Engineer: A tyrosine sits midway along a strand near the C-terminus of our target, a thioesterase. The binder is an 85-residue miniprotein.

The target sequence is: MSDDLTDAQAGQIPAGYKPLNWTRGFGRQIGPLYERYQGDVCSLGFRVEEHHTNGLANCHGGMLMTVADVAWGRAISVARSHFWVTVRLTCDFLSGAKLGEWVEGDSEILAEEDDVYTVRGTLRAGDRVLMTGTAVYKVIGPREPRPGEKAYVEAARG

The starting binder is: SGYPRWIIRYEMLDDDGEERFIKVLVTRLGETLFSVVVLETDIDFDSDAARNFWTKQMVASVLFHQLGFKVDKIIMRGIEDIDLD

This is the structural model for those sequences.
């Protein structure tokens, strides 16, 4: 009884988080990831599972950097409806995350000039700050049309 | 509303090669600001958030490449909100 984490405790996703739709490519390898909106702020989170660890039951620093990159870039996705790429990511590793912990993060846009954004962000496990840093993103969208796509556009009056 | 509006019907092949579509109503609220309502789709999205994210990217692409608009922001609205714009 005492060593049974309830299914809710062992795998519980905090309130408001829903699966992030990045399930192909690298996202498949590092997932599952989750997103939560509170107004215009998007937070990204995940629970540390064994495949995220460095083999010593701690989340790999590279996994934390990957999550920081994506989580902090969500501010650009909210502000613009375009693709973006990372130009610079600077991370200060302050504390590790352990197997089973919930890690989440978000960011704040500090500056924007045309298609270039500077943000600052954090990753946290509860009240413990795991990482702080800044990032520079460049908006490169909108995406190009894909082969086989067709879009028919008609003017409408309401 | 007197805001400019368009209907976009977007067609594609899914991963299994089946034809899919999404039909949206787009309203221009400002020089680079638009709202979008999904009118109808047979695309099987994993969630409402996934649909909204994908739809925003598709509409931004169409508005830019076919109509020449710069798109800074798209607001997703429900069909019940069409007349609020």
């Amino acid at each position: 009884m005492s060593d049974d984490l309830t299914d809710a405790q062992a795998g519980q996703i905090p309130a408001g988080y829903k699966p992030l739709n990045w399930t192909r490519g690298f996202g498949r390898q590092i997932g599952p990831l989750y997103e939560r909106y509170q107004g215009d702020v998007c937070s990204l989170g995940f629970r540390v599972e064994e495949h995220h660890t460095n083999g010593l039951a701690n989340c790999h620093g590279g996994m934390l950097m990957t999550v920081a990159d994506v989580a902090w870039g969500r501010a650009i996705s909210v502000a613009r409806s375009h693709f973006w790429v990372t130009v610079r990511l600077t991370c200060d590793f302050l504390s590790g995350a352990k197997l089973g912990e919930w890690v989440e993060g978000d960011s704040e846009i500090l500056a924007e000039e045309d298609d270039v954004y500077t943000v600052r962000g954090t990753l946290r496990a509860g009240d413990r700050v795991l990482m702080t840093g800044t990032a520079v993103y460049k908006v490169i969208g909108p995406r190009e049309p894909r082969p086989g796509e067709k879009a028919y556009v008609e003017a409408a009056r309401g | 509303s007197g805001y400019p509006r368009w209907i976009i019907r977007y067609e594609m092949l899914d991963d299994d090669g089946e034809e899919r579509f999404i039909k949206v109503l787009v309203t221009r609220l400002g020089e680079t600001l638009f709202s979008v309502v999904v009118l109808e789709t047979d695309i099987d999205f994993d969630s409402d958030a996934a649909r909204n994210f994908w739809t925003k990217q598709m509409v931004a692409s169409v508005l830019f490449h076919q109509l020449g608009f710069k798109v800074d922001k798209i607001i997703m609205r429900g069909i019940e909100d069409i007349d609020l714009d």

How do they meet?

Analyst: That tyrosine is the target's Y152. The binder's first strand pairs with its strand, backbone to backbone, while the binder's first helix lies against the target loop from P142 to P145. Every structure and outcome here is a computed prediction, with no binding measurements behind it.

Engineer: What do the binder edits Y10H and S61T do to the strength of the complex?

Analyst: They are predicted to weaken it. The binder's Y10 hydrogen-bonds to target R143 and E149, and its helix residue S61 bonds to the backbone of R143. The mutant cannot be placed reliably, so either edit could be responsible. The starting design remains our reference.

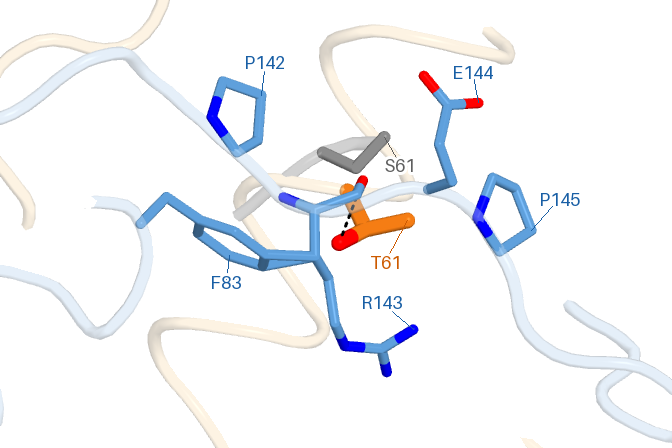
S61T near target F83 and P142 to P145, with the old side chain gray, the new one orange and target residues blue. The close-ups each come from a single predicted structure, whose polar contacts are dashed; a bond that most other predictions lack is treated as absent in the text.

Engineer: Would swapping the reference for the R9L, F53V mutant improve our hit?

Analyst: Yes, a predicted improvement, and it becomes the reference. Binder L9 keeps the backbone bond to target Y152 and adds packing against it, plausibly because leucine suits an aromatic face. In the helix, V53 meets target Y37 and V78, where phenylalanine meets S77. Either edit may account for the gain.

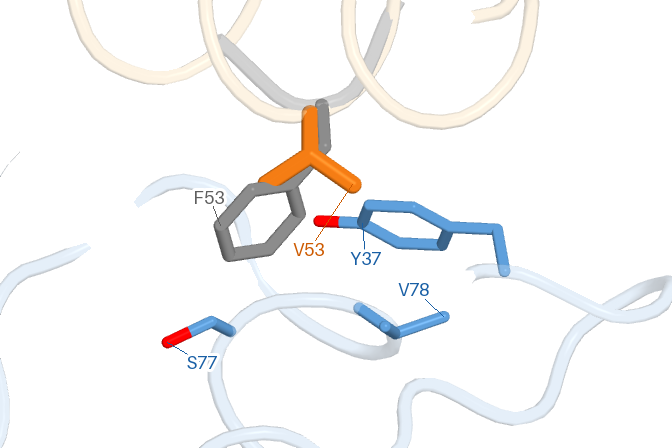
F53V beside target Y37, S77 and V78, with the old binder laid onto the new pose.

Engineer: How would you classify the effect of S1Q with F64E on binding?

Analyst: Sharply decreased in the prediction, with no dependable placement. Binder S1 has no steady partner, but F64 rests against target P142. Putting a charge against that nonpolar ring is the likelier problem.

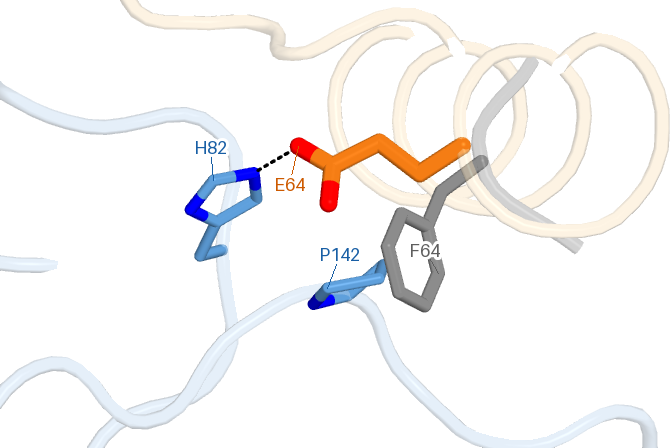
F64E with target H82 and P142.

Engineer: What is the expected outcome of M12H with F64V?

Analyst: Likely improved relative to the reference, so both carry forward. Binder V64 keeps the nonpolar contact with target P142, and H12 grazes target G148 and E149, where methionine has no steady contact. Binder A60, H65 and L67 also gain packing, so the helix may settle better, though neither edit is isolated.

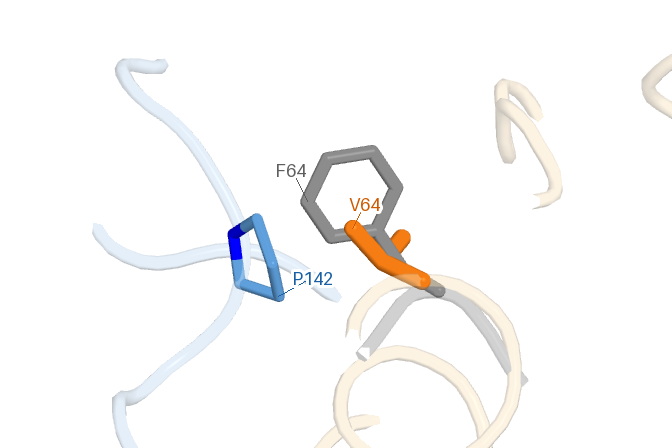
F64V beside target P142.

Engineer: What do L9R and H65E do to the complex?

Analyst: They greatly weaken it in the model, leaving no reliable arrangement. In the reference, binder L9 lies against target Y152, and H65 against target P142 and P145. The starting design docks with arginine at 9, which points suspicion at the glutamate beside those prolines.

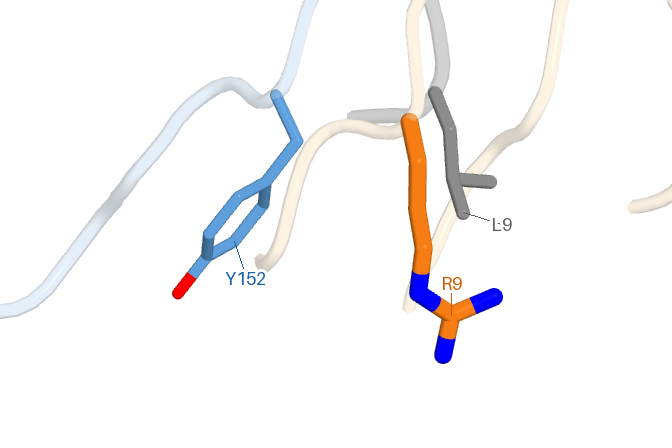
L9R beside target Y152.

Engineer: Would Q66L with D72T give us a better hit?

Analyst: No, a large predicted setback. The binder's Q66, in the helix, hydrogen-bonds to the backbone of target A151, which a leucine side chain cannot do. Its loop residue D72 has a backbone bond to target R80, whereas threonine only brushes that residue. Both losses may matter, and some packing elsewhere goes too.

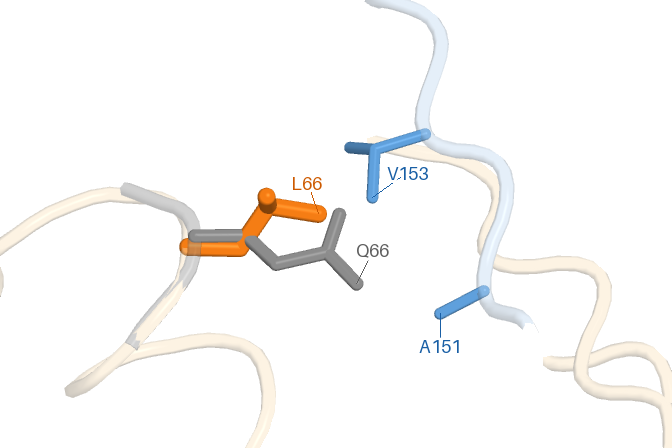
Q66L with target A151 and V153.

Engineer: Is binding increased, decreased or unchanged by E31P, K73R and R77K?

Analyst: Increased, as computed, and this mutant is the new reference. Unlike the lysine, binder R73 in the fourth strand forms a salt bridge with target E112 and leans on target R80 despite their like charges. Binder D72 gains a salt bridge to R80 too. Positions 31 and 77 have no steady target contact before or after, so K73R is the plausible contributor, though unproven.

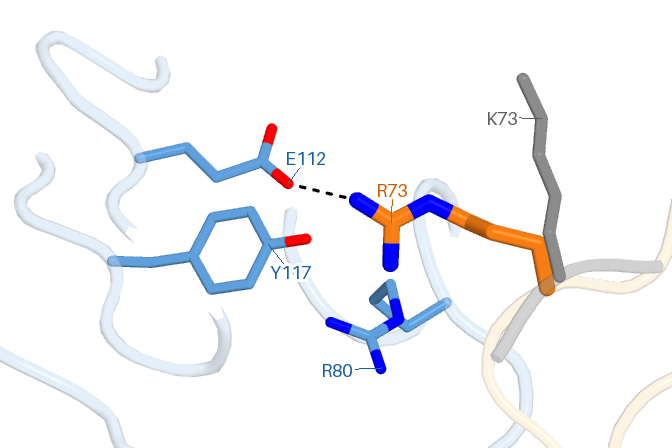
K73R among target R80, E112 and Y117.

Engineer: What should we expect from I7T with R73Q?

Analyst: Binding is likely much impaired relative to the reference, and no trustworthy complex emerges. Binder I7 pairs with the backbone of target E154 and packs against A156. Threonine offers less nonpolar surface, and glutamine cannot form the salt bridge to target E112, so both could hurt.

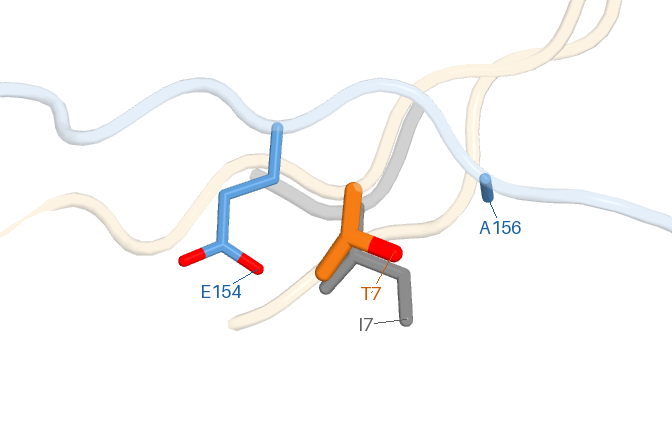
I7T with target E154 and A156.

Engineer: How do W54S and R73D affect the strength of the complex?

Analyst: They are predicted to weaken it severely, and the mutant's placement is uncertain. Aspartate would bring a negative charge toward target E112, the arginine's partner. Binder W54 has no steady target contact, but removing so large a helix residue might disturb the binder's own fold.

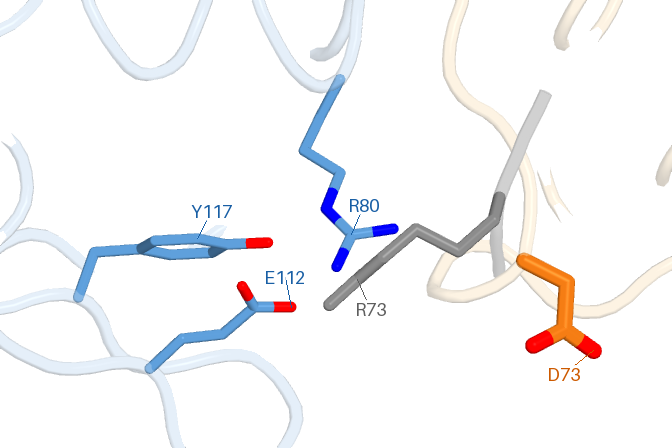
R73D among target R80, E112 and Y117.

Engineer: Would the Y3R, F69M mutant improve on the reference?

Analyst: Yes, a modelled improvement, and both edits are kept. These binder loop positions make no steady target contact before or after, and binder A60 loses its packing against target S81. The contacts do not explain this gain.

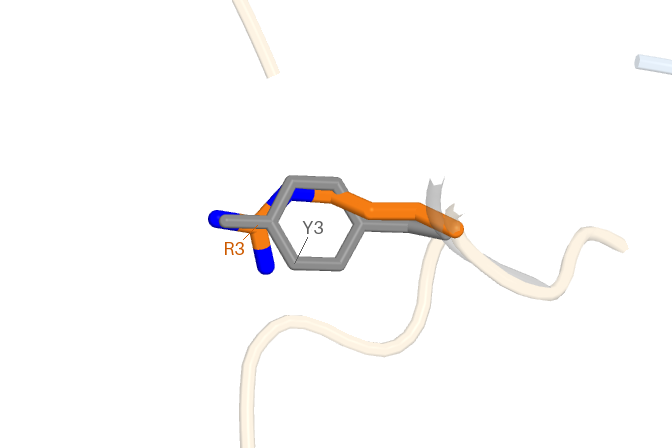
Y3R, with no target residue close enough to be drawn.

Engineer: How would you classify L9Y with H65Q?

Analyst: Predicted binding is greatly decreased. Binder Y9 retains leucine's contacts with target Y152. Binder H65 bonds to the backbone of target R143 and rests on P145, and glutamine trades both for a hydrogen bond to E144. The binder's strand gains contacts while its helix loses packing on target Y37 and S77, suggesting a less well seated helix.

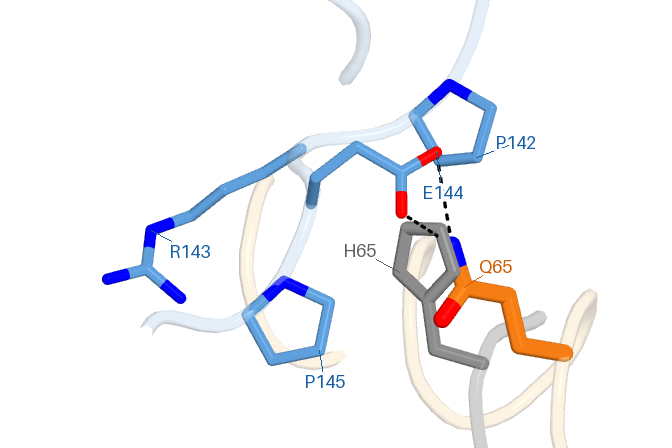
H65Q beside target P142 to P145.

Engineer: What is the expected outcome of E11I with S61E?

Analyst: Likely far poorer than the reference. Binder E11 pairs with the backbone of target K150 and lies against Y152, while isoleucine hardly reaches either. Binder E61 gains a salt bridge to target R143 but loses serine's bond to that residue's backbone. The new charge pair apparently cannot make up for the losses.

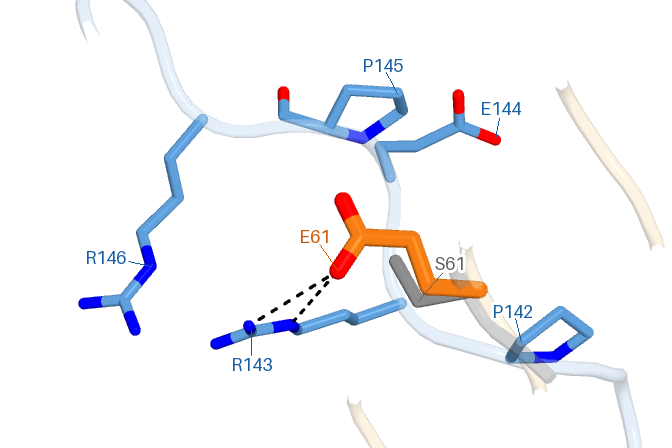
S61E beside target P142 to R146.

Engineer: What do L9E and Y10Q do to the complex?

Analyst: They weaken it greatly in the prediction. Binder E9 keeps the backbone bond to target Y152 but loses the packing. Binder Q10 touches target E149 and A151, without tyrosine's hydrogen bonds to R143 and E149. Strand pairing alone seems insufficient.

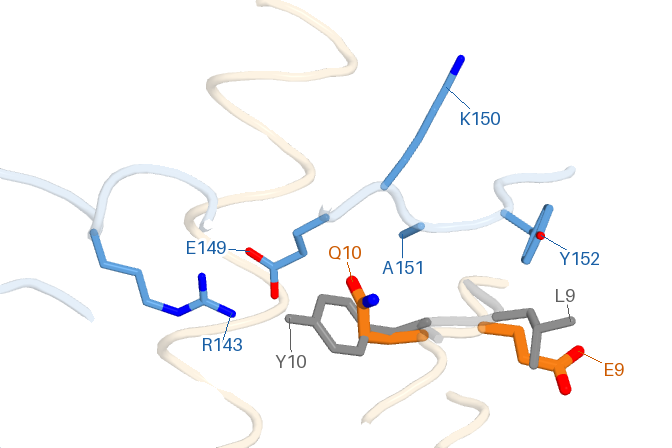
Y10Q and L9E with target R143 and E149 to Y152.

Engineer: Would switching to R5I with E11W improve our hit?

Analyst: No, a predicted setback. Both positions keep their backbone bonds, and they add packing, I5 on target A156 and R157, and W11 on target K150. However, binder W6 loses its packing on target E154, and binder L9 on target Y152. The new side chains may gain contacts at their neighbours' expense.

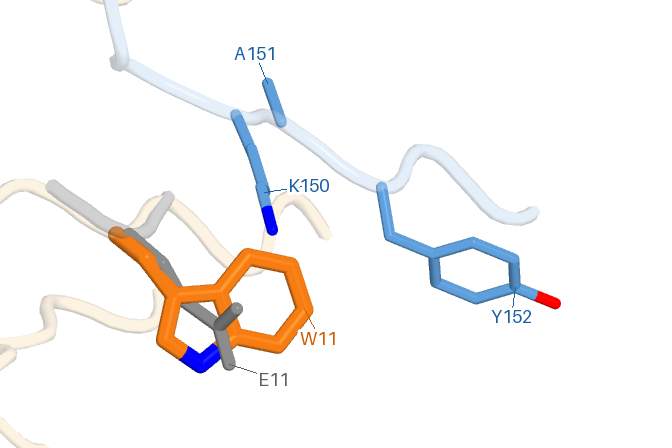
E11W with target K150, A151 and Y152.

Engineer: Is binding increased, decreased or unchanged with Y10F, Q57N and H65Y?

Analyst: Strongly decreased, as modelled. Binder F10 still lies against target E149 but, lacking the hydroxyl, loses the hydrogen bonds to it and R143. Binder Y65 bonds to the backbone of target P142 instead of R143, and position 57 only skims the target either way. The altered hydrogen bonds are a plausible cause, but the edits cannot be separated.

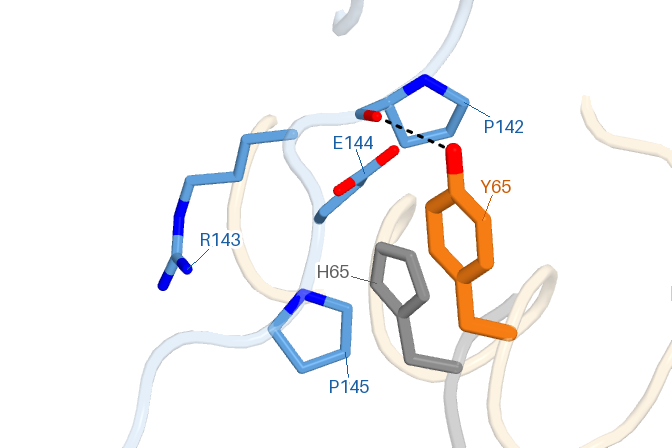
H65Y beside target P142 to P145.

Engineer: Which design comes out best overall?

Analyst: The one carrying Y3R, R9L, M12H, E31P, F53V, F64V, F69M, K73R and R77K, which is predicted to be far better than the start and has a confidently modelled interface.

Its sequence is: SGRPRWIILYEHLDDDGEERFIKVLVTRLGPTLFSVVVLETDIDFDSDAARNVWTKQMVASVLVHQLGMKVDRIIMKGIEDIDLD

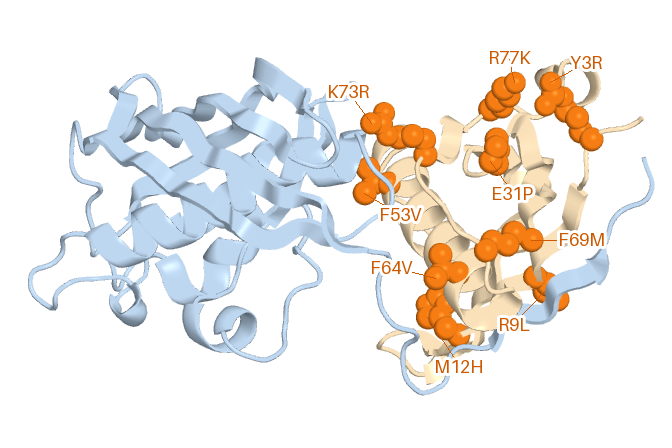
The whole final complex, with the target pale blue, the binder pale orange and side chains that differ from the start as orange spheres.

Engineer: So what does this target want from a binder?

Analyst: The edits come in groups, so preferences at single positions are inferences. The predictions favor a binder strand paired through positions 5, 7, 9 and 11, with isoleucine at 7, leucine at 9 against target Y152, tyrosine at 10 bonding to target R143 and E149, and glutamate at 11.

In the binder's helix, they favor compact nonpolar valines at 53 and 64, with S61, H65 and Q66 hydrogen-bonding to the target's backbone. Beyond it, they favor binder D72 and R73 as charge partners for target R80 and E112.

They disfavor acidic side chains at binder positions 9, 61, 64, 65 and 73, and replacements that give up the hydrogen bonds of Y10, S61, H65 or Q66. Extra bulk or a new salt bridge is best avoided where it costs the contacts already holding the strand and helix in place.